User: What surface does this minibinder cover on its target, a bacterial GIY-YIG domain-containing protein?

Target: MADFAERGVGAKTLLKRYGRTKDFSGCYVLVEKGKPIYVGISRTVFQRLARHVKGTSHFDATLAYRMSESSMNTPMTRAERMADDEFGKLFAGKKKDLATLGVAYVEIETALELHVFEPYCAMMLDTCEWNTFRTH

Starting binder: SDARFEYFRDLFRAVGVSPVSAVAAFALAARASGDPDPINSPIGDFLVDLYGLSRDELRRRYEEGAKRVQ

Here is the predicted structure of the unmutated complex.
Amino acid sequence: MADFAERGVGAKTLLKRYGRTKDFSGCYVLVEKGKPIYVGISRTVFQRLARHVKGTSHFDATLAYRMSESSMNTPMTRAERMADDEFGKLFAGKKKDLATLGVAYVEIETALELHVFEPYCAMMLDTCEWNTFRTH
Amino acid sequence: SDARFEYFRDLFRAVGVSPVSAVAAFALAARASGDPDPINSPIGDFLVDLYGLSRDELRRRYEEGAKRVQ
């Protein structure tokens, strides 16, 4: 993930560094010290990974937002959180933490299969803390 | 949990998920978790049953899918 956090380096440049001419549809797993913690899907995997660590909105950096929300444990609306100075510091810190994670991904060309694979991989890896389909 | 596997079996059949794609996602998960013997895992059992594969055939497909994981 560190490459995706590099300032002044966009997804296009990273794709070239990894021997690709264009972004791709796929499934990815974020890994913390050998433990998978999050599964995601995207039609543009490299752009999505960059947005996780560089995004300024809750929509783009969704995982950092959710981690900050959980850490603060204060009832607020989304708009209140994005305007709050303490939350803003947490959010920036969580994006930096995500930049230290490992990542693995695989290309999946079919859109319908891709949408099935997020919960499928999350079930296999037991990443329910940060994925949306907790069953406990 | 048998209920979750039954759900995914029905979902995979309804969508028409190919064995190539299902095994590729499985290889991603096995790589990310460091599973030493994914072929004989509960997910391996699910794929064998869903697609009517032998263990040797699952292993061959797994090896191909694992080459796609980065």

Reply: It covers a largely hydrophobic helical stretch of the target, from Leu112 to Leu125, and neighbouring strands carrying Cys27, Val29 and Ala104 to Glu107. All structures and outcomes here are computed predictions, plausible but untested by measurement.

User: The binder's Arg68 hydrogen-bonds to the backbone of target Glu107. What does Arg68Glu do to predicted affinity?

Reply: Lowers it, and the binder can no longer be placed reliably. Glutamate cannot donate that bond and may repel Glu107. The starting design remains the incumbent, the one to beat.

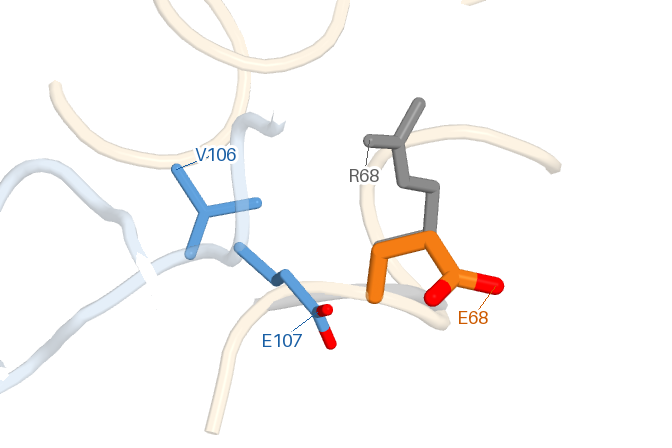
Arg68Glu beside target Val106 and Glu107, with the old side chain gray, the new one orange and target residues blue. Dashes in these pictures mark polar contacts in a single prediction; the text follows the consensus of the predictions, so the two can differ.

User: Ala24, in the binder's second helix, grazes target Val106 and Ile108. Is Ala24Leu predicted to strengthen or weaken binding?

Reply: Neither, so it is not kept. Leucine settles against Val106, but binder Phe12 and Val17 lose contact with target Phe117, possibly cancelling the gain.

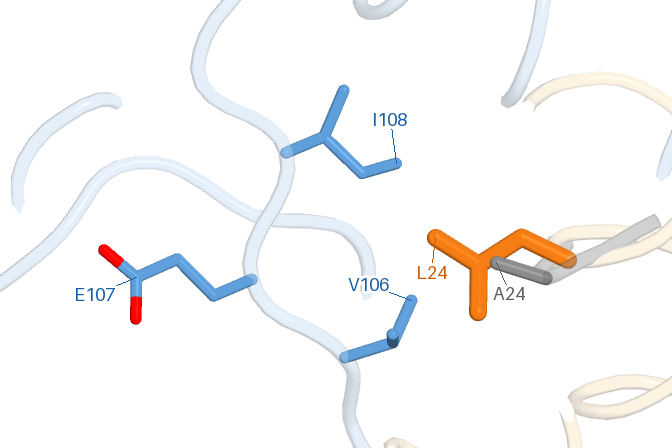
Ala24Leu with target Val106, Glu107 and Ile108.

User: Binder loop residue Val17 touches target Glu113 and Phe117, and Ala32 touches target Val29. Does Val17Asn/Ala32Pro give better predicted affinity than the incumbent?

Reply: No, poorer, with no dependable binding geometry. Asparagine puts a polar group against an aromatic ring, and proline may disrupt the second helix. Either could be responsible.

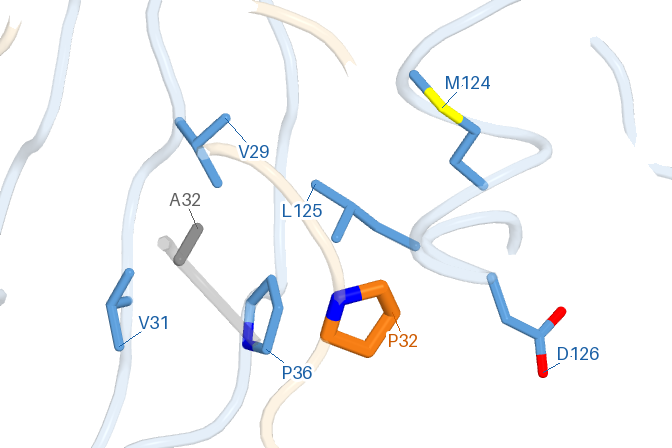
Ala32Pro, overlaid on the earlier pose, near target Val29, Met124 and Leu125.

User: Binder Phe12 lies against target Val116, Phe117 and Tyr120, and Ala29 against Met124 and Leu125. How does Phe12Leu/Ala29Gly change modelled affinity?

Reply: Probably lowers it, and the binder's placement becomes uncertain. Both substitutions remove hydrophobic bulk, and glycine may also loosen the helix, but this trial cannot separate them.

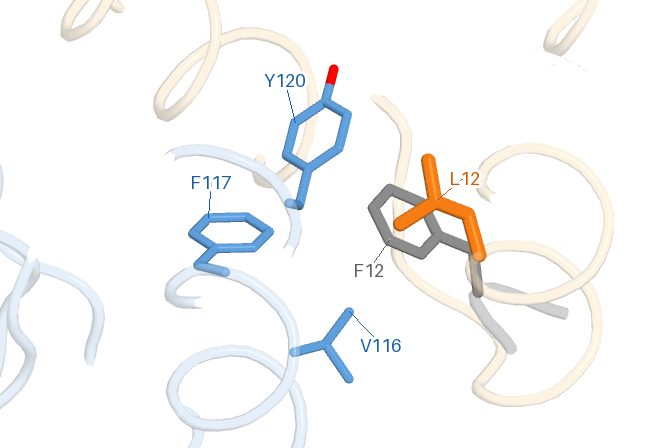
Phe12Leu with target Val116, Phe117 and Tyr120.

User: Binder Glu6 makes no consistent contact, while Ala29 meets target Met124 and Leu125. Is Glu6Asp/Ala29Ile expected to bind worse?

Reply: No, far better in the prediction, and it becomes the incumbent. Ile29 reaches Tyr120 and Cys121 as well as Met124 and Leu125, and binder Ala32 now touches Leu125. Asp6 stays off the interface, so better hydrophobic filling is the likely reason, though neither substitution is tried alone.

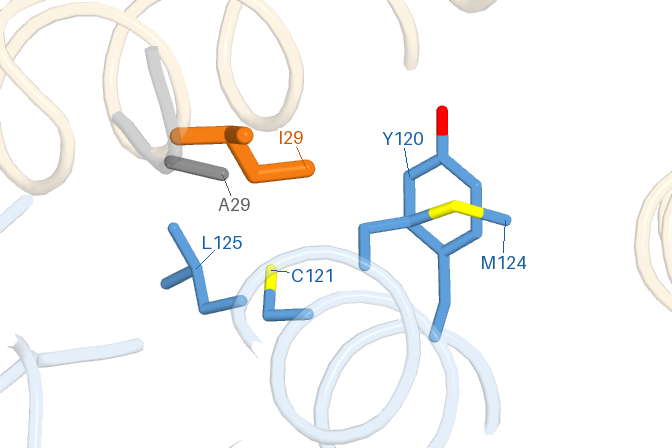
Ala29Ile with target Tyr120, Cys121, Met124 and Leu125.

User: Leu11, in the binder's first helix, rests on target Val116. Does Leu11Met raise, lower or preserve predicted binding?

Reply: Preserves it, and the incumbent stays. Methionine keeps the Val116 contact, so either hydrophobic chain seems adequate.

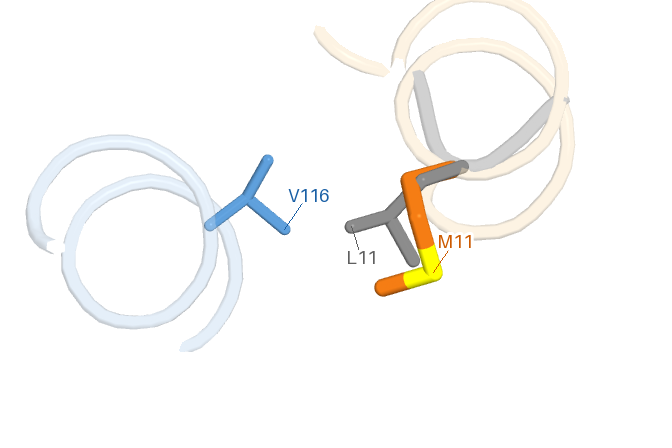
Leu11Met with target Val116.

User: Binder Leu11 touches target Val116, and Ile29 touches Tyr120, Cys121, Met124 and Leu125. What does Leu11Met/Ile29Val do to computed affinity?

Reply: Lowers it. Met11 still meets Val116, but Val29, one carbon shorter than isoleucine, misses Tyr120. Since Leu11Met alone is neutral, the lost reach at position 29 is the probable cause.

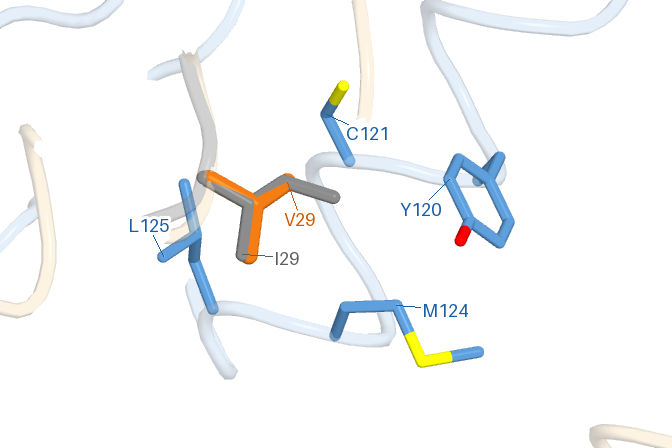
Ile29Val with target Tyr120, Cys121, Met124 and Leu125.

User: Binder Ala24 still only brushes target Val106 and Ile108. On the current incumbent, is Ala24Leu predicted to strengthen or weaken binding?

Reply: Predicted to strengthen it, making this the new incumbent. Leucine now engages both Val106 and Ile108, without the earlier losses at Phe117. Perhaps Ile29 seats the helix differently, so a substitution's value can depend on its background.

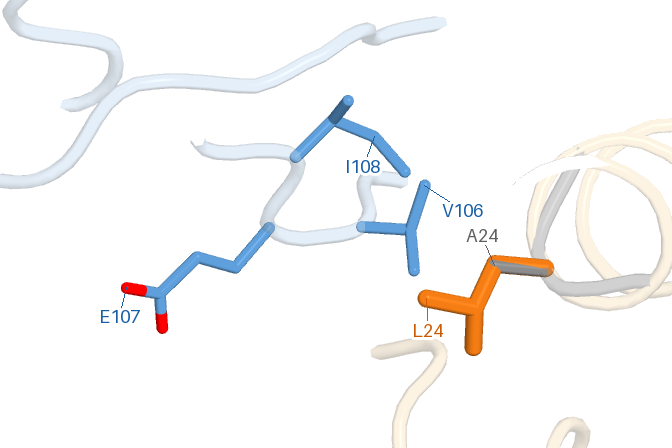
Ala24Leu with target Val106, Glu107 and Ile108.

User: Binder Ala32 contacts target Val29 and Leu125, and Arg68 now just skims Tyr105 to Glu107. Does Ala32Ser/Arg68His improve on the incumbent's predicted affinity?

Reply: No, it is about equal and is not adopted. Serine is small enough to keep both contacts, and histidine remains marginal, near Tyr105 and Val106.

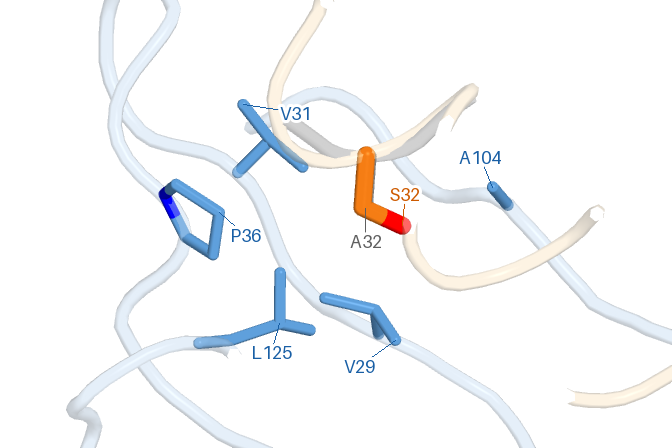
Ala32Ser near target Val29, Ala104 and Leu125.

User: Ile43, in the binder's third helix, leans on target Met124. How does Ile43Met change modelled affinity?

Reply: Probably leaves it unchanged, so Ile43 stays. Methionine makes the same hydrophobic contact and finds no new partner.

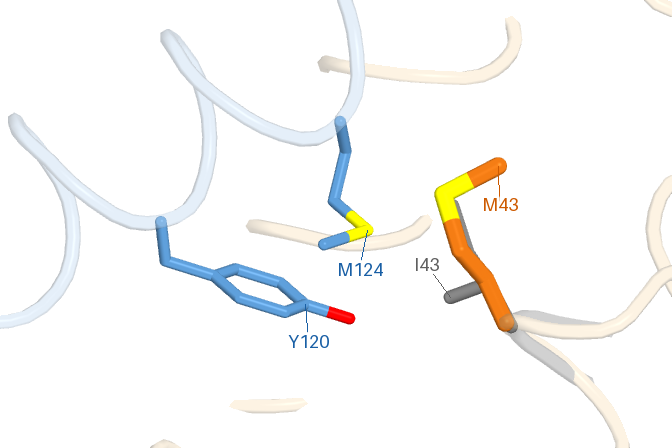
Ile43Met with target Tyr120 and Met124.

User: Binder Ala22 grazes target Phe117, while Leu28 nestles among Cys27, Val29, Ala104, Tyr105 and Val106. Is Ala22Asp/Leu28Arg expected to bind worse?

Reply: Yes, far worse in the prediction, and no convincing complex emerges. Arginine would bury a charge in a hydrophobic pocket, although aspartate beside Phe117 could also contribute.

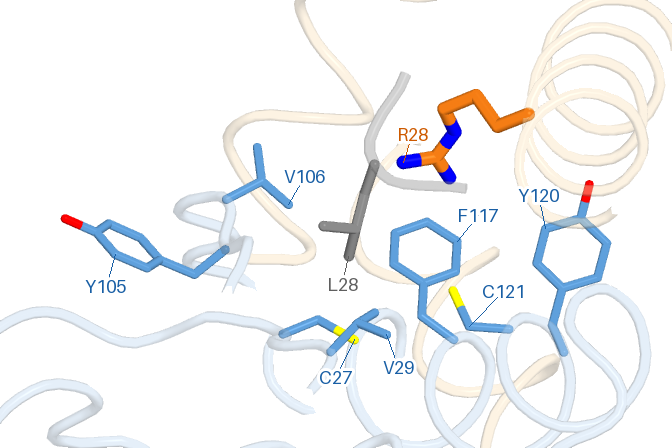
Leu28Arg, overlaid on the earlier pose, near target Cys27, Val29, Tyr105 and Val106.

User: Binder Leu24 covers target Val106 and Ile108. Gln70 rests against target Tyr105, with a hydrogen bond between their backbones. Does Leu24Lys/Gln70Glu raise, lower or preserve predicted binding?

Reply: Lowers it sharply. Lys24 keeps both contacts and adds a hydrogen bond to the Glu107 backbone, while Glu70 retains the backbone bond but no longer rests on Tyr105. Shielding either new charge from water may be costly, but the contacts hardly explain so large a drop.

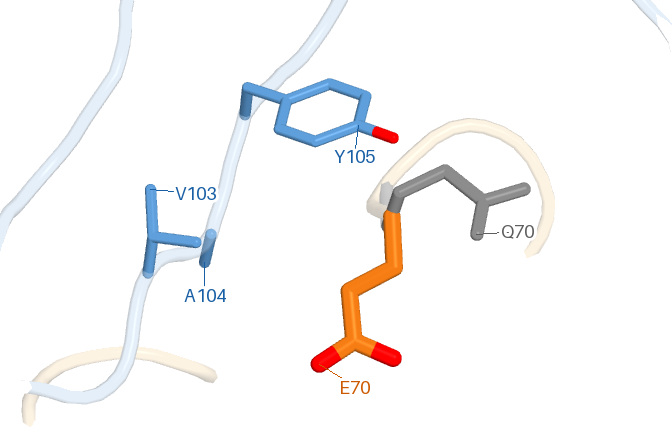
Gln70Glu with target Val103, Ala104 and Tyr105.

User: Binder Ser21 hydrogen-bonds to target Glu113 and touches Phe117, while Arg68 skims Tyr105 to Glu107. What does Ser21Arg/Arg68Glu do to computed affinity?

Reply: Lowers it greatly. Arg21 forms a salt bridge with Glu113, but binder Val17 and Ser18 lose their hold on that residue, and Leu24 leaves Ile108. Arginine may crowd this corner. Glu68 hardly meets the target, yet it is unfavourable in the starting design and may share the blame.

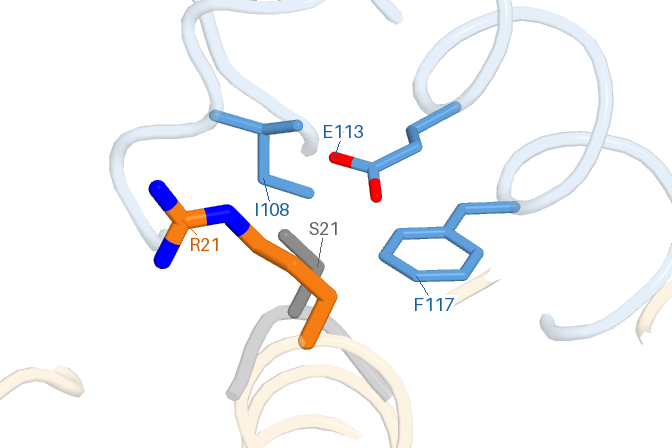
Ser21Arg with target Ile108, Glu113 and Phe117.

User: Binder Leu24 sits against target Val106 and Ile108. Is Leu24Glu predicted to strengthen or weaken binding?

Reply: Neither, so leucine stays. Glutamate keeps Val106 but loses Ile108, while binder Phe8 gains target Met124 and Gln70 adds a hydrogen bond to Tyr105. Position 24 may be exposed enough to accept a charge, with reach mattering more than strict hydrophobicity.

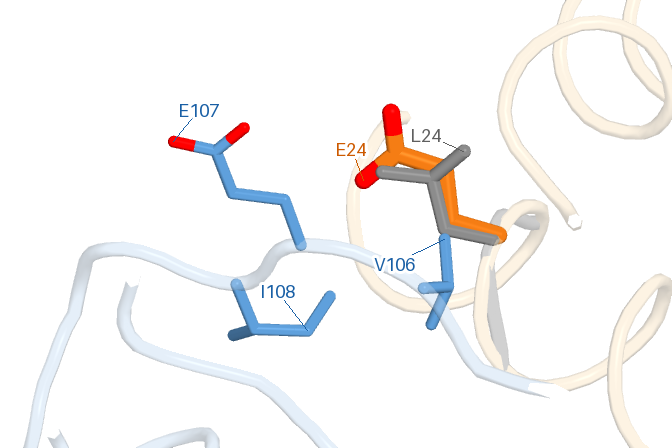
Leu24Glu with target Val106, Glu107 and Ile108.

User: Binder Val15 touches target Leu112 and Val116. Does Val15Ile give better predicted affinity than the incumbent?

Reply: No, about equal, and it is set aside. Isoleucine meets the same residues, so its extra carbon apparently adds little.

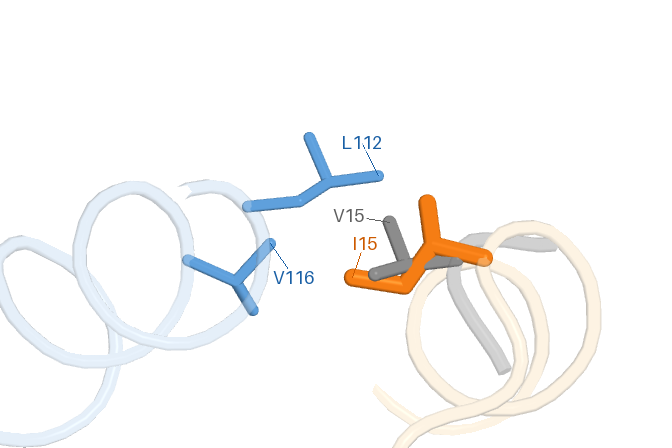
Val15Ile with target Leu112 and Val116.

User: Binder Phe12 spans target Val116, Phe117 and Tyr120. How does Phe12Leu alone change modelled affinity?

Reply: Probably lowers it, by a large margin. Leucine only brushes Val116 and misses both aromatic residues, while binder Leu11, Val17 and Leu24 also lose contacts. The phenyl ring appears to brace the surrounding interface.

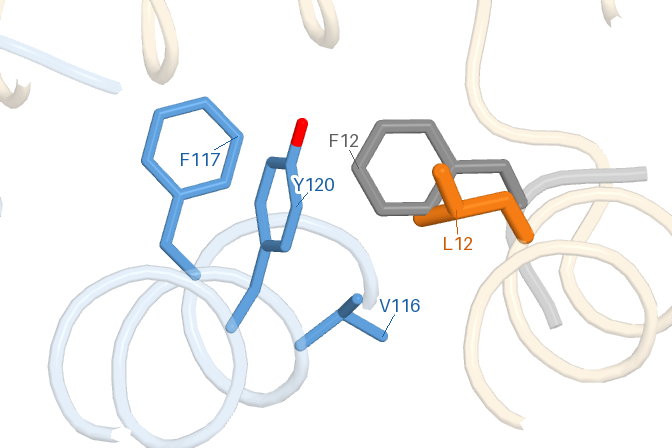
Phe12Leu with target Val116, Phe117 and Tyr120.

User: Which design comes out best overall?

Reply: The Glu6Asp/Ala24Leu/Ala29Ile variant, which has a confidently modelled interface and is predicted to bind far better than the start.

Its sequence: SDARFDYFRDLFRAVGVSPVSAVLAFALIARASGDPDPINSPIGDFLVDLYGLSRDELRRRYEEGAKRVQ

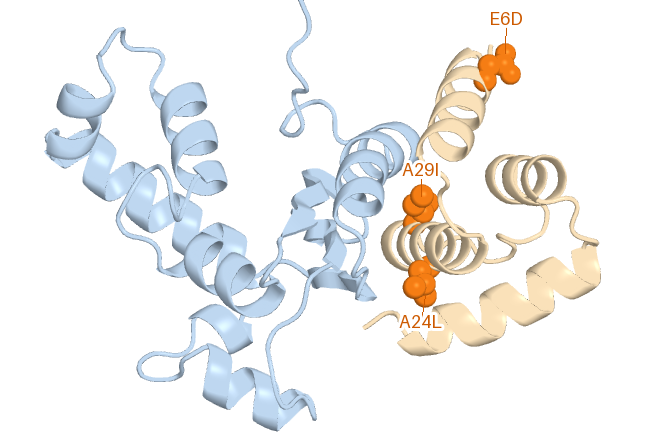
The final complex, with the target pale blue, the binder pale orange and side chains that differ from the start as orange spheres.

User: What does this target want from a binder?

Reply: The predictions favor close hydrophobic packing: an aromatic ring at binder position 12 against target Val116, Phe117 and Tyr120, and isoleucine at 29, long enough to bridge Tyr120 and Leu125. With Ile29 present, leucine at 24 improves on alanine, though glutamate does about as well. Leu28 fills the pocket on the strands, Ser18 and Ser21 hydrogen-bond to Glu113, and Gln70 pairs with the Tyr105 backbone. Positions 11, 15 and 43 accept the similar hydrophobic residues tried, and 32 accepts serine.

The predictions argue against shrinking 12 or 29, and against glutamate at 68, at least in the starting design. On the weaker evidence of paired substitutions, they also discourage arginine at 21 or 28, aspartate at 22, asparagine at 17, proline at 32, and lysine at 24 combined with glutamate at 70.